The starting design is a 114-residue nanobody set against a Fur family transcriptional regulator from Alicyclobacillus. All structures here are predicted, and every outcome is computed from the modelled interface rather than measured.

Target sequence: MIGREQVARQLKEAGYKFTGPRRLVIDVFFRHPEGGLAAKDVLAEVQRECSHVSPDTVYRTIALLEQLGVVEPLDFSDEARKYRLACGMEHHHHLVCLRCGAVMPLPYCPLAEVERGVQDFSIVDHRFELYGYCKACQQAR

Starting nanobody: QVQLQESGGGLVQAGGSLRLSCAASGSIIKNFPAGWYRQAPGKQREFVAISATRSTEYAGSVKGRFTISRDNAKNTVYLQMNSLEPEDTAVYYCNVLVADDDYWGQGTQVTVSA

Predicted structure:
């Protein structure tokens, strides 16, 4: 899982300051490591701590964090886009329950196997999501 | 030096559509968040839309009517504006955030007549 120190370093290396509002946004993601946060949910949590932070500030911060690979979007729904904290290569992968909407990390990363077969190509992004039913929803039928 | 050039503004009747373009120097669109803002006379500049690598976010007032997109090969970001209303009348600005510096184009006027 990506750590707060790594996030701060990635921001600095890309030329961005680790500002108070950016820290608040990042803290929301660390409080929700399982993900599933829409931008408005992040905004609401940030505003509970600091009520004058604008939606623009939050949305630009999320966009910045995605561009840097600190957070990633979840594209399983046609509703509001949701985000989670990226945990490097180890946590790009999700099991999504179609009944209850639970999002769980896949316990291993298939990218390592794929990379062994890839030559002369620089992989910059991937998605690996499996859709099905969690144990609770299977037992409920 | 980052340079941004907007185009595609103009006069359109309510219910109509326009597509704004923002051409950027270098590989700016590929590497940094890019977005659109607008400023109506006598008002503060307000957020319209922003695009990152894979995601987009919109102001509530335009969601469902406006679509931001990017073409990394052309180093260009677009704003497709549908179902335009007189309240959308403003100067529209392209914005890119590069290492805590906001870069702005000169703006393009969009006027929506009743």
């Amino acid at each position: 899982m990506i750590g707060r120190e790594q996030v701060a370093r990635q921001l600095k290396e890309a030329g961005y300051k680790f500002t108070g509002p950016r820290r608040l946004v990042i803290d929301v993601f660390f409080r929700h490591p399982e993900g599933g946060l829409a931008a408005k949910d992040v905004l609401a949590e940030v505003q509970r701590e600091c009520s004058h932070v604008s939606p623009d500030t939050v949305y630009r911060t999320i966009a910045l964090l995605e561009q840097l690979g600190v957070v990633e979007p979840l594209d399983f729904s046609d509703e509001a886009r949701k985000y989670r904290l990226a945990c490097g290569m180890e946590h790009h992968h999700h099991l999504v329950c179609l009944r209850c909407g639970a999002v769980m990390p896949l316990p291993y990363c298939p990218l390592a196997e794929v990379e062994r077969g890839v030559q002369d190509f620089s992989i910059v992004d991937h998605r690996f999501e499996l859709y099905g039913y969690c144990k609770a929803c299977q037992q409920a039928r | 030096q980052v340079q941004l050039q907007e185009s595609g503004g103009g006069l359109v009747q309510a219910g109509g559509s326009l597509r704004l373009s923002c051409a950027a120097s270098g590989s700016i669109i590929k590497n940094f968040p890019a977005g659109w803002y607008r400023q109506a006379p006598g008002k503060q500049r307000e957020f319209v839309a922003i695009s990152a690598t894979r995601s987009t976010e919109y102001a509530g007032s335009v969601k469902g009517r406006f679509t931001i997109s990017r073409d990394n090969a052309k180093n260009t970001v677009y704003l497709q504006m549908n179902s335009l209303e007189p309240e959308d009348t403003a100067v529209y600005y392209c914005n890119v955030l590069v290492a805590d510096d906001d870069y702005w184009g000169q703006g393009t006027q969009v006027t929506v007549s009743a």

Numbering runs sequentially along each chain, not by an antibody scheme. The binder's CDR1 and CDR2 lie along the target helix carrying Tyr59, Arg60, Ala63, Glu66 and Gln67, while its framework residues Tyr37 and Phe47 cover target Asp56. CDR3 follows the target loop from Gly15 to Lys17, with binder Asp100 and Asp102 forming salt bridges to target Arg22 and Arg60, respectively. Each mutant is built on and compared with the current lead, initially this design.

The first mutant carries p.Pro33Val, replacing a CDR1 proline that rests against target Ala63 and Gln67. The model says the edit greatly weakens the interface. No reliable placement of the binder emerges, so there are no contacts to explain the loss.

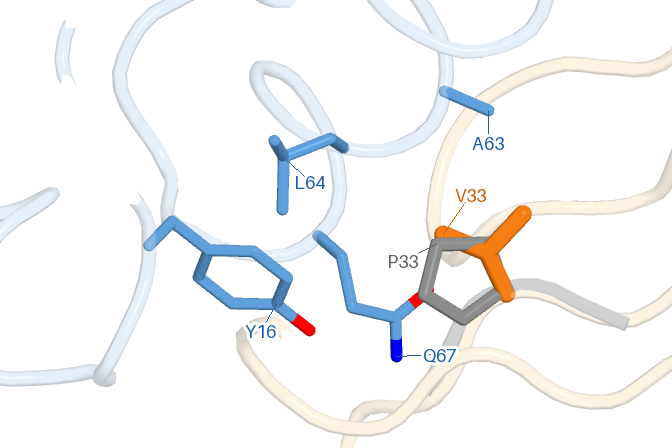
Binder p.Pro33Val is overlaid on the earlier pose, with the old side chain gray, the new one orange, and target Tyr16, Ala63, Leu64 and Gln67 blue. Throughout, dashed lines are the polar contacts of just the one model drawn; the text counts only contacts that most of the models share.

In CDR2, p.Thr53Ser alters a residue that hydrogen-bonds to target Gln67 through both backbone and side chain. The computed call is no real difference, and the lead is unchanged. Ser53 keeps the backbone bond and directs its hydroxyl to target Glu66, suggesting that the threonine methyl group is dispensable.

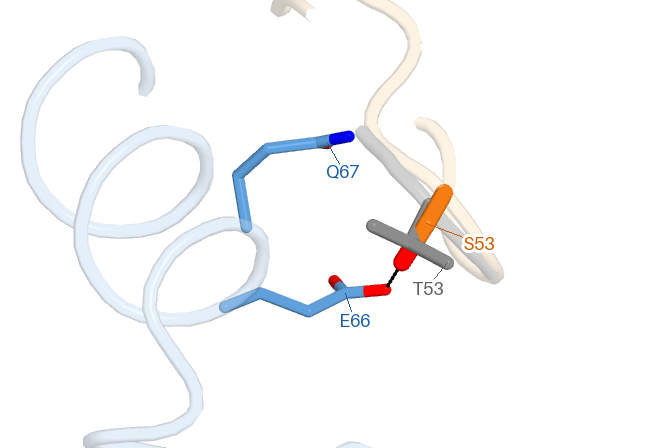
Binder p.Thr53Ser is shown with target Glu66 and Gln67.

The mutant p.Pro33Leu + p.Asp100Gly changes the proline on the target helix and the CDR3 aspartate that engages target Tyr16, Lys17 and Arg22. In the prediction, the pair renders the binder far less sticky toward the target. The binding pose is uncertain. Losing the salt bridge is a plausible cost, but the two effects cannot be separated here.

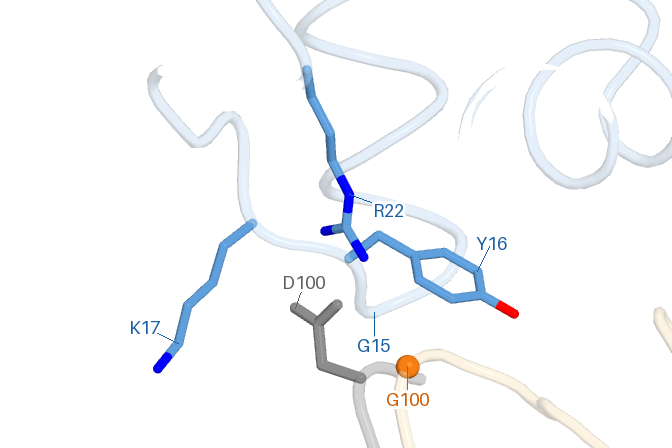
Binder p.Asp100Gly is overlaid on the earlier pose near target Tyr16, Lys17 and Arg22.

The edit p.Ile50Asn replaces a CDR2 side chain lying against target Arg60 and Ala63. If it is introduced, the predicted verdict for binding is severe impairment. The model settles on no dependable arrangement, possibly because a small polar amide is a poor cover for this stretch of helix.

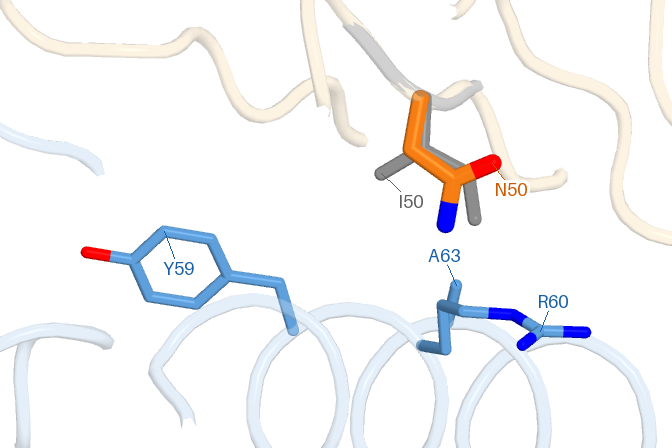
Binder p.Ile50Asn is overlaid on the earlier pose near target Tyr59, Arg60 and Ala63.

With p.Pro33Thr, a branched, hydroxyl-bearing side chain replaces the ring touching target Ala63 and Gln67. The edit is predicted to be highly unfavorable for binding. No trustworthy pose results. Since valine fares similarly, the starting CDR1 may rely on proline to hold its shape.

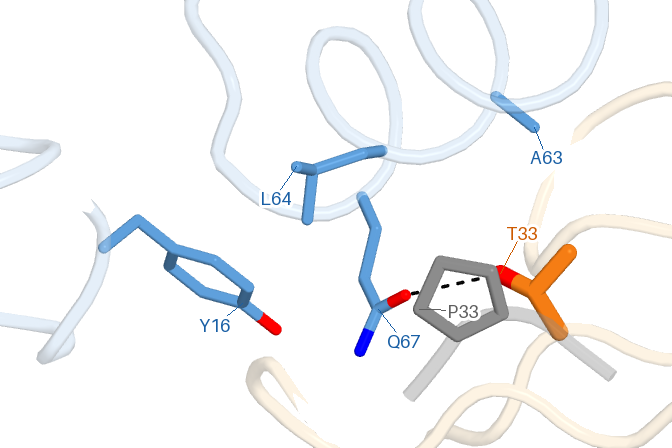
Binder p.Pro33Thr is shown with target Tyr16, Ala63, Leu64 and Gln67.

In CDR3, p.Ala99His + p.Asp100Met changes an alanine that touches target Gly15 and bonds through its backbone to Tyr16, along with the aspartate paired with target Arg22. The model finds a much weaker interface. It cannot place the binder with confidence; crowding at the target loop, loss of charge, or both could be responsible.

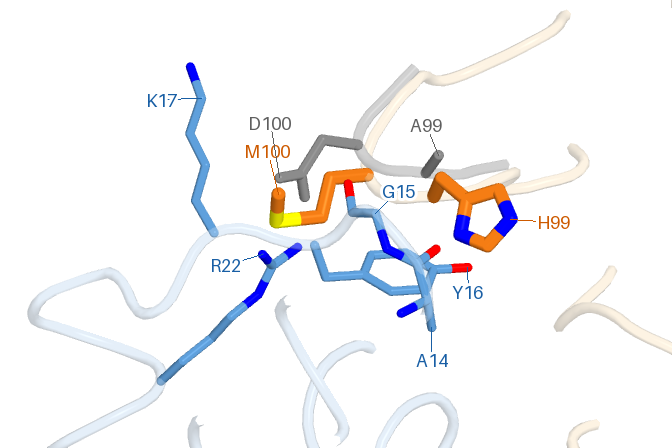
Binder p.Ala99His + p.Asp100Met is overlaid on the earlier pose near target Gly15, Tyr16, Lys17 and Arg22.

The mutant p.Lys30Glu + p.Leu97Pro alters a CDR1 lysine whose backbone bonds to target Gln67 and a CDR3 leucine that meets target Tyr16 through packing and a backbone hydrogen bond. The predicted call is far worse. The pose is unresolved. Proline lacks an amide hydrogen and may distort CDR3, although the charge reversal could also contribute.

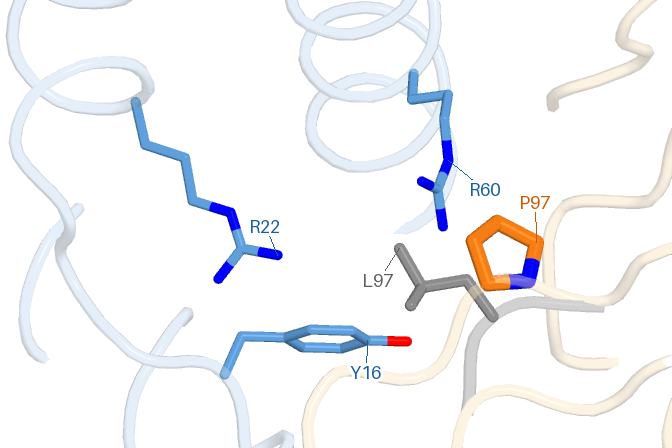
Binder p.Leu97Pro is overlaid on the earlier pose near target Tyr16, Arg22 and Arg60.

In CDR1, p.Phe32Tyr + p.Ala34Val changes a phenylalanine that only grazes target Tyr16 and Gln67 and an alanine with no consistent target contact. As modelled, the pair makes the binder stickier, and this mutant becomes the current lead. Tyr32 and Val34 touch the target no more than their predecessors, so contacts do not explain the gain. One or both may support the loop from within.

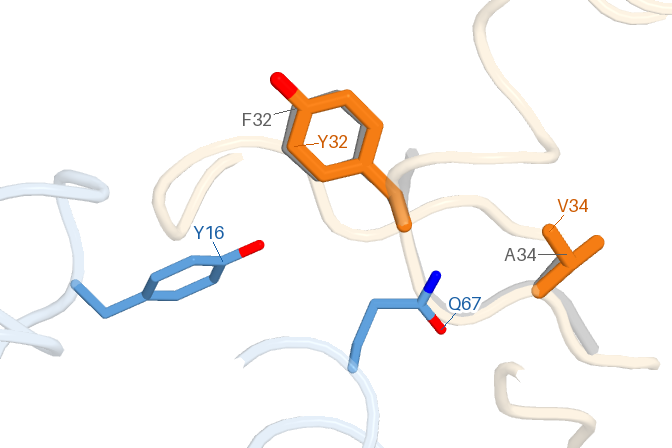
Binder p.Phe32Tyr + p.Ala34Val is shown with target Tyr16 and Gln67.

On this lead, p.Pro33Val again replaces the proline against target Ala63 and Gln67. With the edit introduced, the computed verdict is improvement, and it is carried forward. Val33 sits against target Ala63 and Leu64, while binder Ile50 shifts from target Ala63 to Tyr59 and some CDR2 packing on target Pro73 and Tyr83 is lost. Valine suits the nonpolar patch, but the same edit fails in the starting design, so its benefit evidently depends on binder Tyr32, Val34 or both.

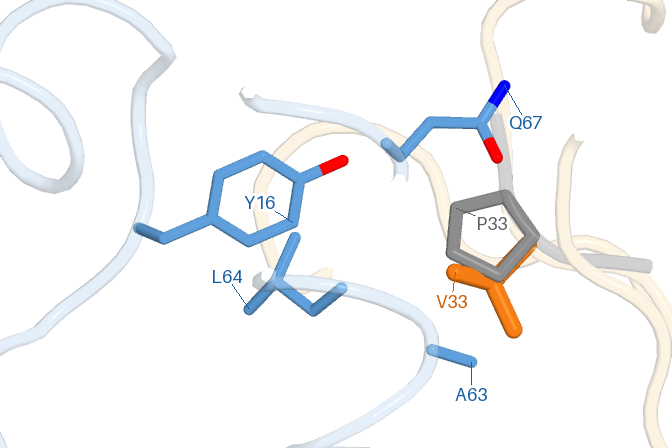
Binder p.Pro33Val is shown with target Tyr16, Ala63, Leu64 and Gln67.

The mutant p.Thr53Ser + p.Thr56Ala trims two CDR2 threonines, the first bonded to target Gln67 and the second brushing target Arg81 and Tyr83. The pair is predicted to be favorable for binding and joins the current lead. Ser53 preserves the bonds to Gln67, Ala56 only skims Tyr83, and binder Ala52 gains contact with Gln67. Smaller side chains may let the loop settle closer, although neither edit is tested alone in this background.

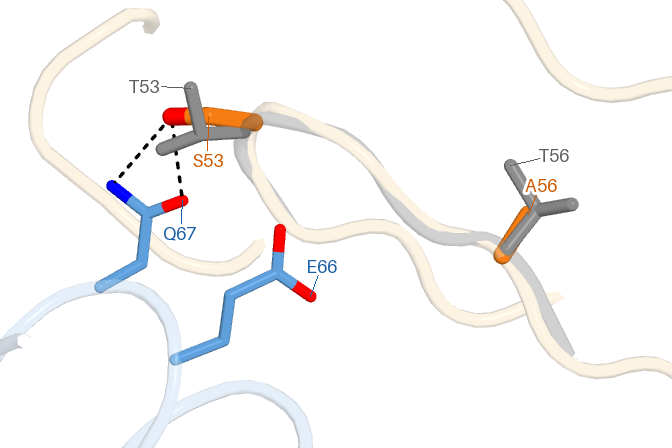
Binder p.Thr53Ser + p.Thr56Ala is shown with target Glu66 and Gln67.

The edit p.Leu97Ile swaps in an isomer of the CDR3 leucine, which now contacts target Arg60 as well as Tyr16. According to the model, it weakens the interface sharply. Ile97 retains Arg60 but loses both the packing and the backbone bond to Tyr16, and binder Ala52 and Ser53 loosen their hold on target Gln67. Branching closer to the backbone probably fits this site poorly.

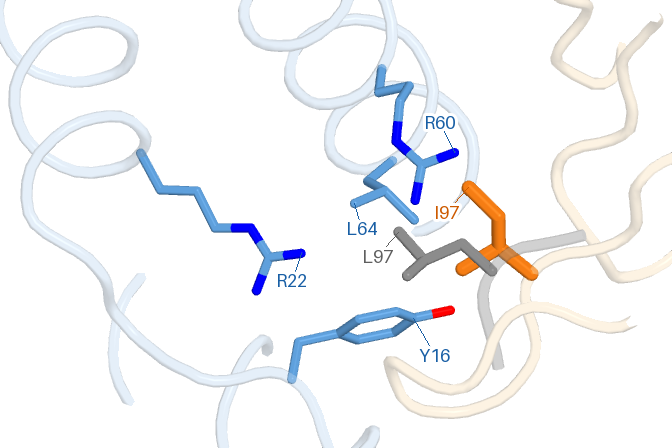
Binder p.Leu97Ile is shown with target Tyr16, Arg22, Arg60 and Leu64.

In p.Tyr32Met + p.Ser53Arg, the edited residues are the tyrosine at the fringe of target Tyr16 and Gln67 and the serine bonded to Gln67. The computed call is worse. Met32 barely reaches Gln67, while Arg53 gives up the serine's bonds and approaches the like charge of target Arg127. Backbone bonds from binder Lys30 and Leu97 also disappear. Arginine's bulk and charge are plausible causes, though methionine may share the blame.

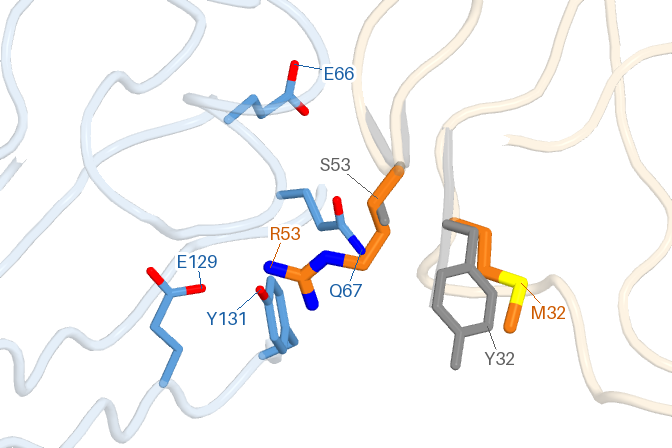
Binder p.Tyr32Met + p.Ser53Arg is shown with target Glu66, Gln67, Glu129 and Tyr131, the old binder overlaid on the new pose.

The mutant p.Val33Phe + p.Asp100Met enlarges the residue on target Ala63 and Leu64 and replaces the partner of target Arg22. In the model, this leaves the binder much less sticky. No convincing pose is found. The ring may be too large to fit against the helix, and methionine cannot form the salt bridge.

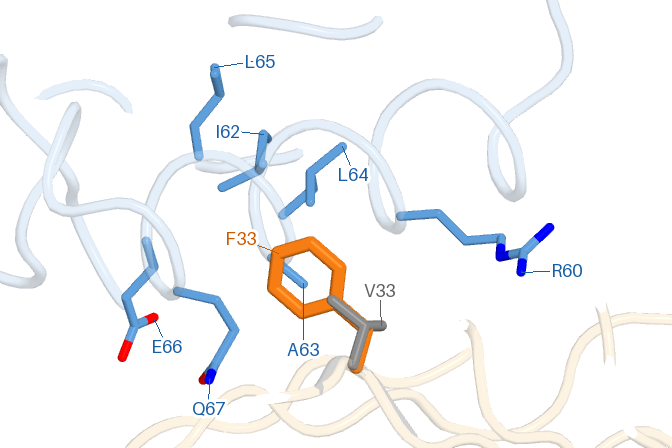
Binder p.Val33Phe is overlaid on the earlier pose near target Arg60, Ala63, Leu64 and Gln67.

Alone, p.Asp100Gly removes the side chain that lies against target Tyr16, bonds to the Lys17 backbone and pairs with Arg22. If this edit is made, the expected verdict is a large impairment of binding. Gly100 scarcely meets Tyr16, and binder Ala99 loses contact with target Gly15. This mutant isolates the importance of the aspartate, whose carboxylate probably anchors CDR3 to the target loop.

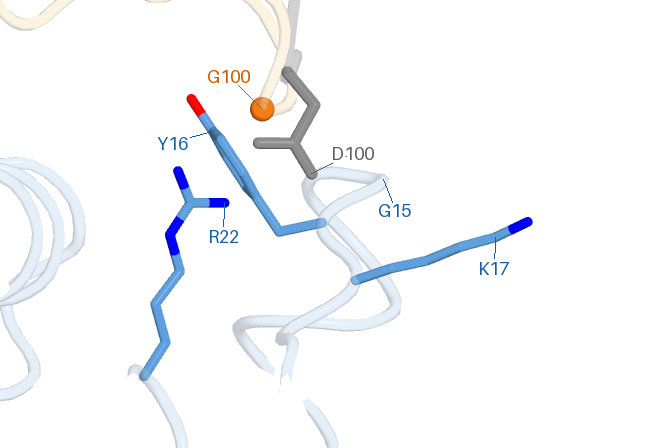
Binder p.Asp100Gly is shown with target Gly15, Tyr16, Lys17 and Arg22.

With p.Arg54Met + p.Asp100Ile, the same aspartate changes alongside a CDR2 arginine that touches target Pro73 and bonds through its backbone to Glu66. The combination is computed to be strongly unfavorable for binding. The binder has no reliable position. Loss of the carboxylate could suffice, leaving the effect of Met54 unknown.

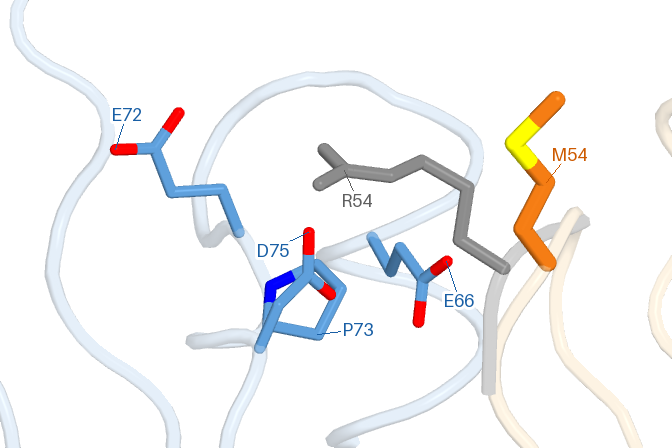
Binder p.Arg54Met is overlaid on the earlier pose near target Glu66, Glu72, Pro73 and Asp75.

The mutant p.Arg54Asn + p.Asn95Tyr alters that arginine and a CDR3 asparagine in marginal contact with target Arg60. The model reports a weaker interface. Asn54 makes backbone bonds to target Glu66 and Arg81 but leaves Pro73. Tyr95 lies against Arg60, while binder Asp102 loses its salt bridge to that residue and binder Leu97 loses its bond to target Tyr16. The added ring may disturb CDR3, though neither edit is isolated.

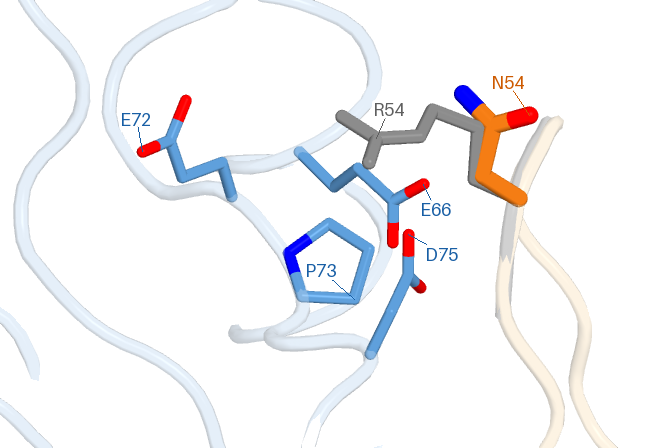
Binder p.Arg54Asn is shown with target Glu66, Glu72, Pro73 and Asp75.

The edit p.Ile50Tyr puts an aromatic ring where isoleucine meets target Tyr59 and Arg60. The predicted call is worse. Tyr50 keeps those contacts and adds packing and a hydrogen bond to target Asp56. However, binder Tyr37 no longer rests on Asp56, and binder Ala52 and Ser53 lose contacts with target Gln67. The larger residue seems to gain its contacts at its neighbors' expense.

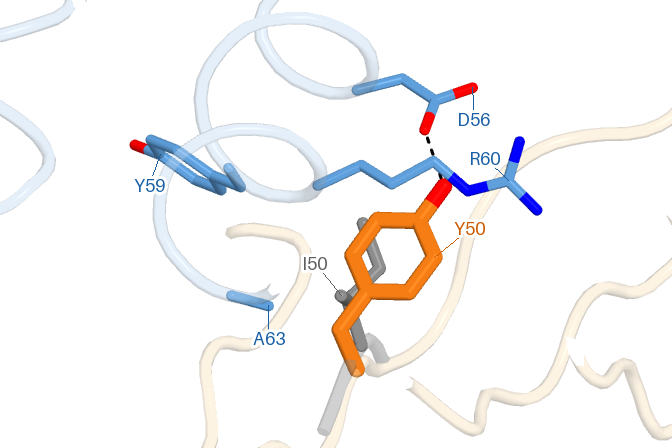
Binder p.Ile50Tyr is shown with target Asp56, Tyr59, Arg60 and Ala63.

The mutant p.Val33Leu + p.Ser53Asp lengthens the side chain on target Ala63 and Leu64 and puts an acid in place of the hydroxyl bonded to target Gln67. The pair is predicted to make the binder far less sticky. Leu33 keeps valine's partners, but Asp53 retains only the backbone bond, and binder Asn31 and Ala52 lose contacts with Gln67. Extra bulk may displace CDR1, or target Glu66 may repel the new acid.

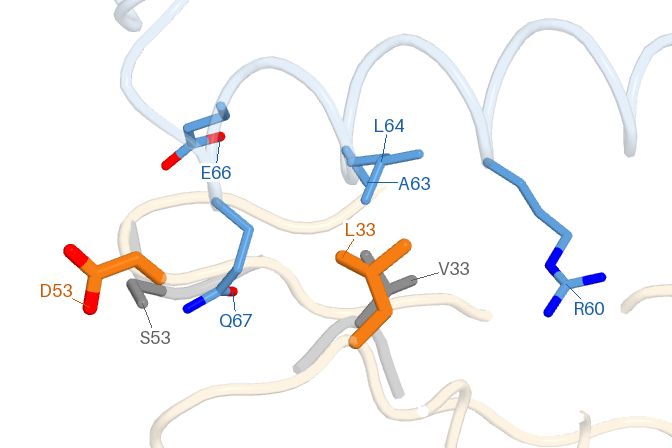
Binder p.Val33Leu + p.Ser53Asp is shown with target Ala63, Leu64, Glu66 and Gln67.

The best design overall is p.Phe32Tyr + p.Pro33Val + p.Ala34Val + p.Thr53Ser + p.Thr56Ala. Its interface is modelled with confidence and is predicted to be far better than that of the starting design.

Final nanobody: QVQLQESGGGLVQAGGSLRLSCAASGSIIKNYVVGWYRQAPGKQREFVAISASRSAEYAGSVKGRFTISRDNAKNTVYLQMNSLEPEDTAVYYCNVLVADDDYWGQGTQVTVSA

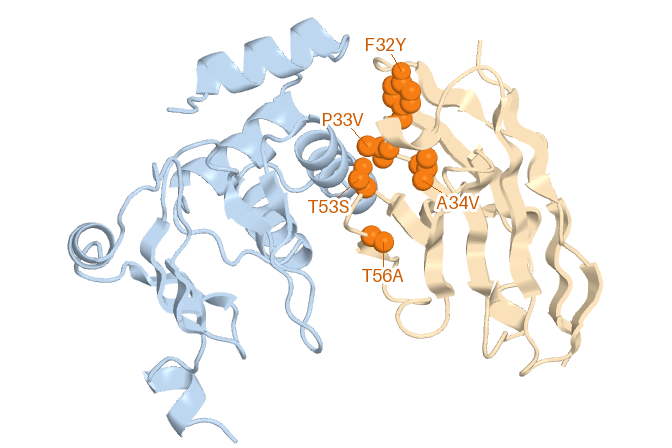
The whole final complex shows the target in pale blue and the binder in pale orange, with side chains that differ from the start as orange spheres.

The predictions favor a binder that holds both the target helix from Asp56 to Gln67 and the target loop around Tyr16. At the loop, they call for aspartate at binder position 100, reaching target Lys17 and Arg22, and leucine at 97, where even isoleucine is costly. Along the helix, they favor an aliphatic residue such as isoleucine at binder position 50, a small hydroxyl-bearing residue at 53 to meet target Gln67, and valine at 33 when Tyr32 and Val34 flank it. Binder Tyr37, Phe47, Ala52, Ser55, Glu57 and Asp102 also carry the modelled interface, although no mutant tests them directly.

The changes to avoid, on these predictions, are removal of the binder's Asp100 carboxylate, asparagine or tyrosine at 50, and replacement of Pro33 within the original CDR1. Larger residues at 33 and charged residues at 53 also appear unfavorable, with the caveat that they occur only alongside other edits.